Interviewer: One small alanine, on a helix of a BlaI family transcriptional regulator, is ringed by side chains from a nanobody.

The regulator is our target: MDVMKISLTDREADVMQALWDRGASTVAEVREHLADPLAYTTVLTVLRTLEAKGYVGHEEAGRGHRFFATVKQQAARKNAVQHLTQKLFKGSTELLFSHLVSEQKLSADQLARMRQLLAEHVDKEKPE

The nanobody is our starting binder: QVQLVESGGALVQPGGSLRLSCAASGFKAGGSTNRWYRQAPGKEREWVAGIFYNIPFNKYEDSVKGRFTISRDDARNTVYLQMNSLKPEDTAVYYCAKTAKTPSNSYRVYWGQGTQVTVSS

The two are predicted to dock like this:
Amino acid sequence: MDVMKISLTDREADVMQALWDRGASTVAEVREHLADPLAYTTVLTVLRTLEAKGYVGHEEAGRGHRFFATVKQQAARKNAVQHLTQKLFKGSTELLFSHLVSEQKLSADQLARMRQLLAEHVDKEKPE
Amino acid sequence: QVQLVESGGALVQPGGSLRLSCAASGFKAGGSTNRWYRQAPGKEREWVAGIFYNIPFNKYEDSVKGRFTISRDDARNTVYLQMNSLKPEDTAVYYCAKTAKTPSNSYRVYWGQGTQVTVSS
Repeated sequence: MDVMKISLTDREADVMQALWDRGASTVAEVREHLADPLAYTTVLTVLRTLEAKGYVGHEEAGRGHRFFATVKQQAARKNAVQHLTQKLFKGSTELLFSHLVSEQKLSADQLARMRQLLAEHVDKEKPE
Repeated sequence: QVQLVESGGALVQPGGSLRLSCAASGFKAGGSTNRWYRQAPGKEREWVAGIFYNIPFNKYEDSVKGRFTISRDDARNTVYLQMNSLKPEDTAVYYCAKTAKTPSNSYRVYWGQGTQVTVSS
């Protein structure tokens, strides 16, 4: 399968984040996780919409359903980064990285940690 | 053992209509949805429509709302996508998909092989 677009509204992303943080959750548990006070029926509708989009499944849990994410957060992050890179950075991960390093106000500590992460990643990806 | 087979793709003029079918076999009952996706050349595969099993809850991507209708025939284990007022930008390979729970209490997404829809003069 080729690259798949993951498309989430802000509200849908908030609900997905609740599921990624908590694991399988009831509507009430998702609702309690959200910063915005949403009605139970609104949260249920968002969960059903996410299920219709293929991002959420459910299982029976006594009187109701427990909902779980069917896409991993890492996959959603990868998809978002790929889309942003294609759209605004000419498909170049290097241009995106350069932008983050030079245009964001990163502290010396942040830069040192980024340098360390790059060094560790180079060791893991080194060809034989 | 599980299989999804799409059919009904064709060449059609702008403003025309098509009905796509997705025949399913080998799936056990479960709380999952049937969905349609499409992929134009050089573009990402995108979600088009979804329908719940056992409740009347259908959802559509904004660009197809009012033009496309997803439906199902439970007796035939088939899901349909009725596409009306077709536009050149609807040209794509259309895929159906279904999520099903495995015996190990995980999930798996099953895909059909796709059917080509071409909208051009």

How do they meet?

Designer: That alanine is the target's Ala52. The binder's CDR1, CDR2 and framework gather around its helix, CDR3 reaches the neighbouring strands, and other framework residues lie along the target's N-terminus. All structures and outcomes here are computed, and none is measured. Numbering runs sequentially along each chain, without an antibody scheme. Each mutant is compared with the baseline, the best design so far.

Interviewer: What does Y107R mean for complex formation?

Designer: It is predicted to be strongly disfavoured, so the baseline stays. Tyr107, in the binder's CDR3, rests against the target's Phe68, whereas the arginine mutant has no reliable bound model. A flexible, charged side chain is probably a poor substitute for one aromatic ring meeting another.

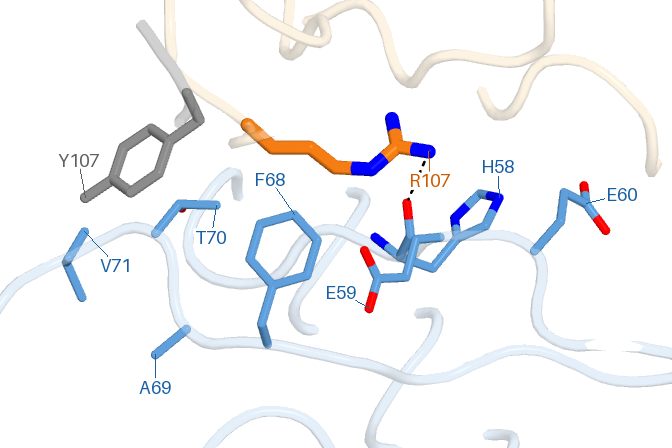
Y107R is shown with the old side chain in gray, the new one in orange, and target residues including His58, Glu59, Phe68 and Thr70 in blue. Dashes in these pictures mark polar contacts in a single prediction; a bond that most other predictions lack is treated as absent in the text.

Interviewer: What does P103N do to affinity?

Designer: It raises predicted affinity, and this mutant becomes the baseline. Neither proline nor asparagine at this CDR3 position keeps a lasting contact with the target, so contacts don't explain the gain. Removing proline's backbone constraint may let the loop settle differently.

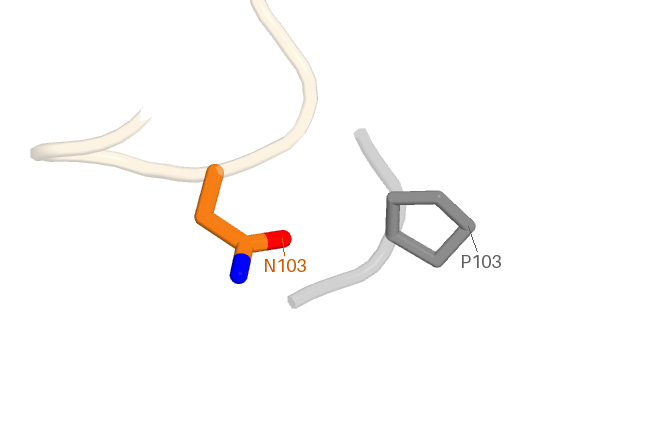
P103N is shown with no target residue near enough to draw.

Interviewer: Does R35E improve recognition of the target?

Designer: No, predicted recognition is far worse, and Arg35 stays. This CDR1 arginine lies against the target's Ala52, Lys53 and Gly54, where the helix ends. With glutamate, no convincing complex emerges. Helix ends of this kind expose backbone carbonyls, which may suit a long, positive side chain and disfavour an acid.

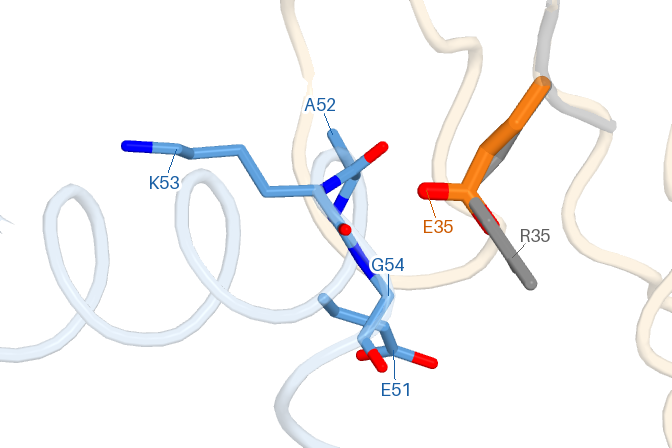
R35E is shown beside the target's Glu51, Ala52, Lys53 and Gly54.

Interviewer: How does complex formation fare with T33R and R35E together?

Designer: It is predicted to suffer greatly, and neither is kept. In the baseline's CDR1, Thr33 touches the target's Glu51 and Arg35 covers the helix end. An arginine might in principle pair with Glu51, but this mutant cannot be placed with confidence. R35E is already very damaging alone, so T33R cannot be judged separately.

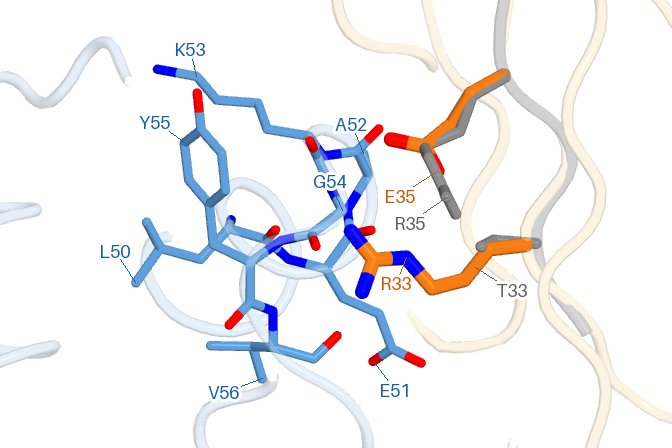
T33R and R35E are shown with the target stretch from Leu50 to Val56.

Interviewer: What happens to affinity with F52A?

Designer: Predicted affinity falls, so the phenylalanine stays. The binder's Phe52, in CDR2, spans the target's Arg48, Glu51 and Ala52, while alanine reaches only Glu51. Elsewhere, binder Arg45 loses a backbone hydrogen bond with target Lys5, and binder Phe57 loses touch with target Thr49. Binder Tyr53 picks up target His58, but that apparently cannot replace a broad ring covering the helix.

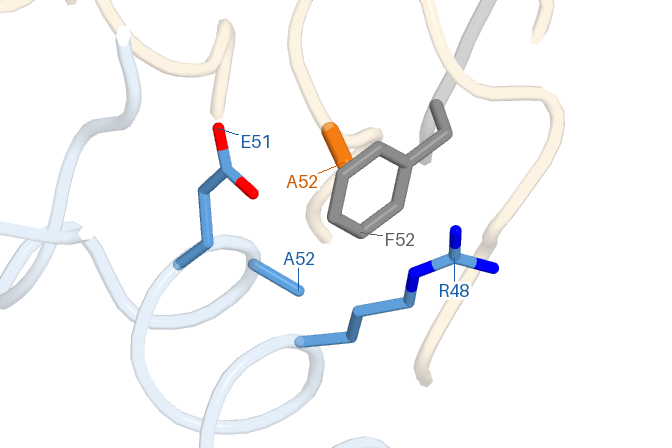
F52A is shown with the target's Arg48, Glu51 and Ala52.

Interviewer: Do R35Y and K101R together give better recognition?

Designer: No, modelled recognition worsens sharply, and both are dropped. In the baseline, Arg35 meets the target's Ala52 through Gly54, and CDR3's Lys101 leans on the target's Glu59. The mutant has no dependable binding arrangement. K101R keeps its charge while R35Y trades one for a rigid ring, which makes position 35 the likelier cause, though the pair doesn't establish that.

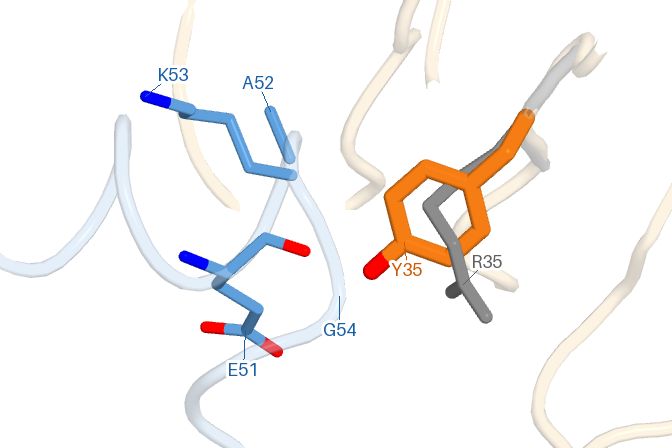
R35Y is shown near the target's Glu51 through Gly54.

Interviewer: What is the forecast for complex formation with F57H?

Designer: It is predicted to be heavily disfavoured, leaving the baseline unchanged. The binder's Phe57, in CDR2, lies across Thr45, Arg48 and Thr49 of the target helix, and with histidine the binder's position becomes uncertain. A smaller, more polar ring may be a poor match for the threonine methyl groups and the arginine's hydrocarbon stem.

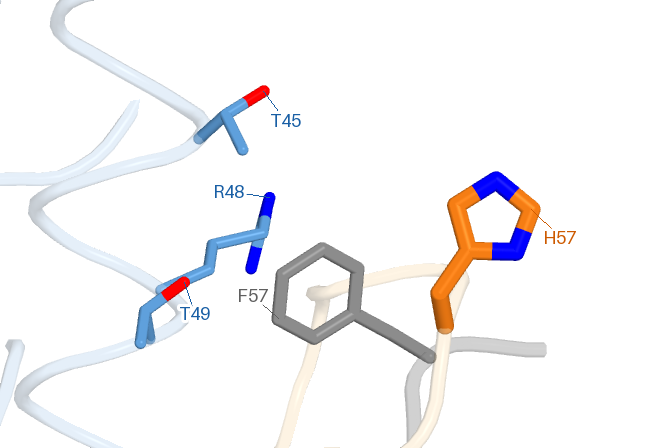
F57H is shown with the target's Thr45, Arg48 and Thr49.

Interviewer: And what does F57Y do to affinity?

Designer: It lowers predicted affinity greatly, so Phe57 remains. Tyrosine keeps the ring that meets those three target residues and adds only a hydroxyl, yet it gives no trustworthy complex. Taken with histidine, this suggests that the patch prefers a wholly nonpolar ring, perhaps because a polar group finds no room or no partner.

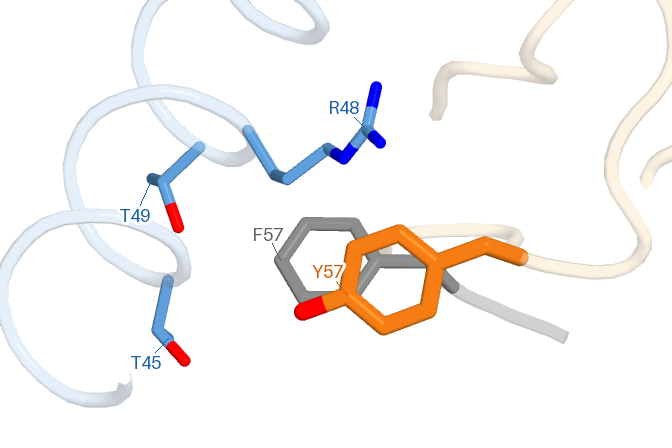
F57Y is shown against the target's Thr45, Arg48 and Thr49.

Interviewer: Does Y53L combined with S104I improve recognition?

Designer: Yes, predicted recognition improves, and both join the baseline. CDR2 position 53 has no persistent target contact before or after. In CDR3, Ser104 has none either, while Ile104 just grazes the target's Glu59. Their surroundings change more: binder Asn105 now meets target Phe68, and binder Tyr107 gains contact with target Gly57 while exchanging a hydrogen bond to the target's Thr70 backbone for one to its His58 backbone. CDR3 seems to sit better on the strands, but neither mutation can take the credit alone.

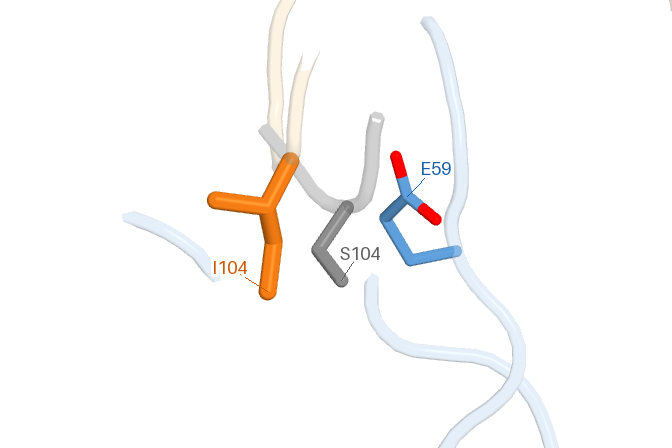
S104I is shown beside the target's Glu59.

Interviewer: How does N105G affect complex formation?

Designer: It is predicted to be disfavoured, so Asn105 is retained. This CDR3 asparagine touches the target's Phe68, and its backbone hydrogen-bonds to the target's Glu59. Glycine holds neither contact, and binder Tyr107 also loses target Gly57. Since even a backbone bond disappears, I infer that glycine loosens the loop as well as removing a side chain.

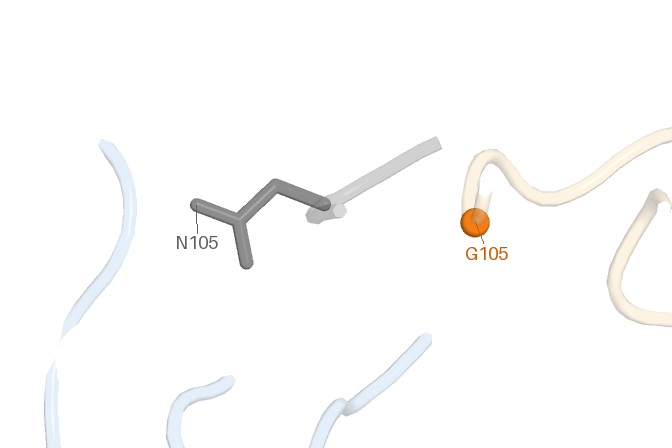
N105G is shown with no target residue within drawing range.

Interviewer: Where does affinity go with F57E plus N103Y?

Designer: Far down, by prediction, and neither is carried forward. The baseline's Phe57 covers the target's Thr45, Arg48 and Thr49, while its Asn103 only brushes the target's Glu59. The mutant finds no credible placement. A charged residue at 57 fits the pattern of polar replacements faring badly, even with Arg48 nearby, but the tyrosine could contribute too.

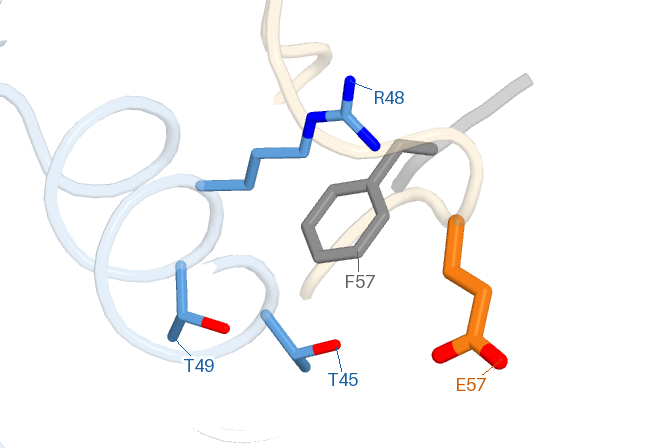
F57E is shown near the target's Thr45, Arg48 and Thr49.

Interviewer: Is the target better recognised with S32R?

Designer: No, recognition is computed to be much worse, and serine stays. Ser32, in CDR1, hydrogen-bonds to the target's Glu51. Arginine offers that glutamate an opposite charge, but no well-defined complex results. It may simply be too long for a gap that a short hydroxyl side chain bridges.

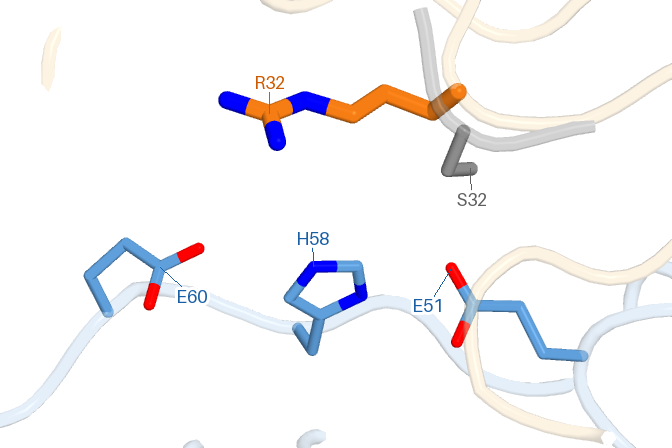
S32R is shown with the target's Glu51, His58 and Glu60.

Interviewer: What is expected for complex formation with T99D?

Designer: It is predicted to be favoured, and Asp99 enters the baseline. Neither residue at this CDR3 position contacts the target consistently. The gain in contact lies elsewhere, between framework Glu44 and the target's Met4, and doesn't clearly explain the result. An indirect effect on loop shape or charge balance is possible.

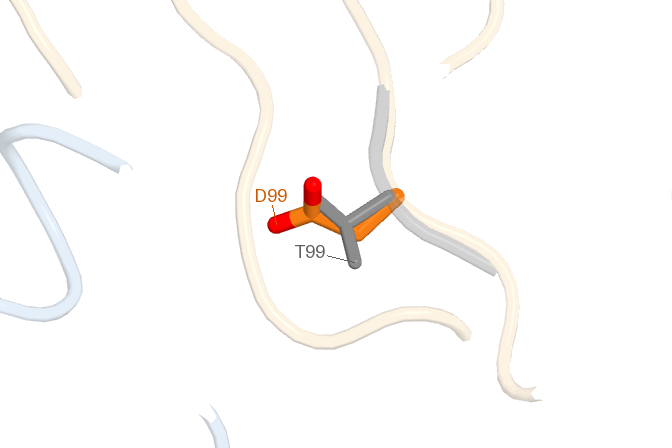
T99D is shown without target residues, none being close enough.

Interviewer: How does affinity respond to P56N?

Designer: It is predicted to drop steeply, so proline is kept. Pro56, in CDR2, has no stable contact with the target, yet the asparagine mutant lacks a reliable bound structure. Direct contacts can't account for that. The proline may hold the loop in a shape that presents its neighbour, Phe57, to the helix.

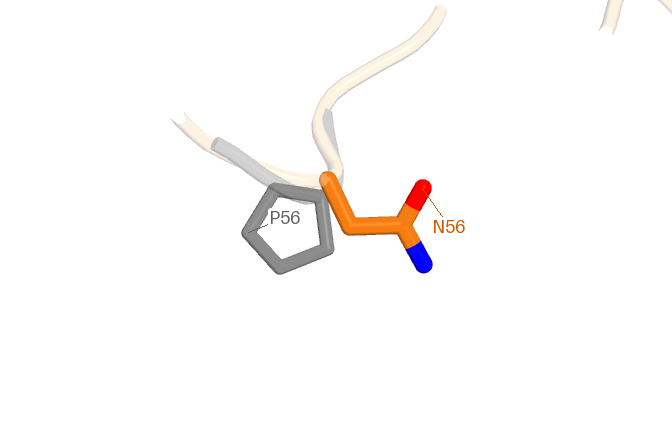
P56N is shown with no target residue close enough to include.

Interviewer: Does G50H bring better recognition?

Designer: No, predicted recognition deteriorates badly, and the baseline stands. The binder's Gly50, in CDR2, makes only glancing contact with the target's Ala52, and histidine leaves the docking unresolved. Having no side chain here probably leaves room for the helix, which a ring would crowd.

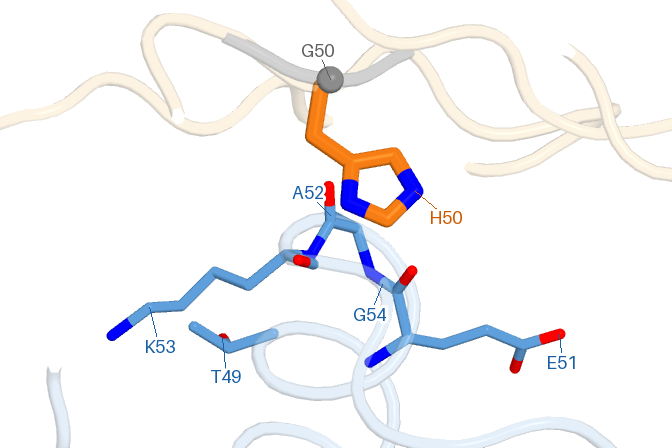
G50H is shown with the target's Thr49 and Glu51 through Gly54.

Interviewer: What does R35L mean for complex formation?

Designer: It is predicted to be strongly disfavoured, so arginine remains. In this baseline, Arg35 rests on the target's Lys53 and Gly54, while leucine yields no convincing fit. Leucine is uncharged, so introducing an acid cannot be the whole problem at this position. Arginine's reach, its positive charge or both seem to matter.

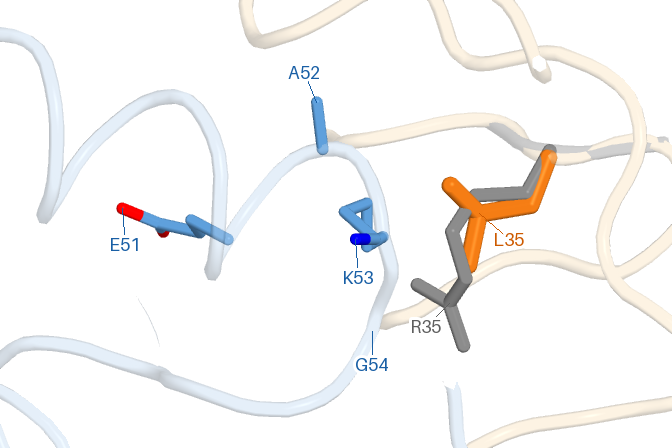
R35L is shown beside the target's Glu51, Ala52, Lys53 and Gly54.

Interviewer: Which design comes out best overall?

Designer: The one carrying Y53L, T99D, P103N and S104I. Its predicted binding is far better than the starting design's, with moderate confidence in the modelled interface.

Its sequence is: QVQLVESGGALVQPGGSLRLSCAASGFKAGGSTNRWYRQAPGKEREWVAGIFLNIPFNKYEDSVKGRFTISRDDARNTVYLQMNSLKPEDTAVYYCAKDAKTNINSYRVYWGQGTQVTVSS

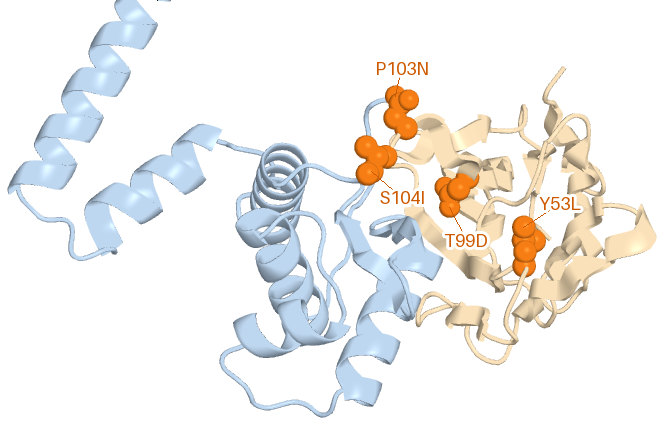
The whole final complex is shown with the target in pale blue, the binder in pale orange, and side chains that differ from the start as orange spheres.

Interviewer: So what does this target want from a binder?

Designer: Along the target helix, the predictions favour nonpolar rings at binder positions 52 and 57, a small hydrogen-bonding serine at 32, glycine at 50, and arginine at 35 by the helix end. On the strands around the target's Phe68, they favour the binder's Asn105 and aromatic Tyr107. The framework also contributes in the model, through Trp47 at the target's Ala52 and Glu44 through Glu46 along its N-terminus, though no mutant tests these.

Away from the main contacts, the predictions favour keeping the binder's Pro56, along with Asp99, Asn103 and the pairing of Leu53 with Ile104. They argue against polar replacements at binder position 57, bulk at 32 or 50, trimming 52 or 105, arginine at 107, and giving up Arg35.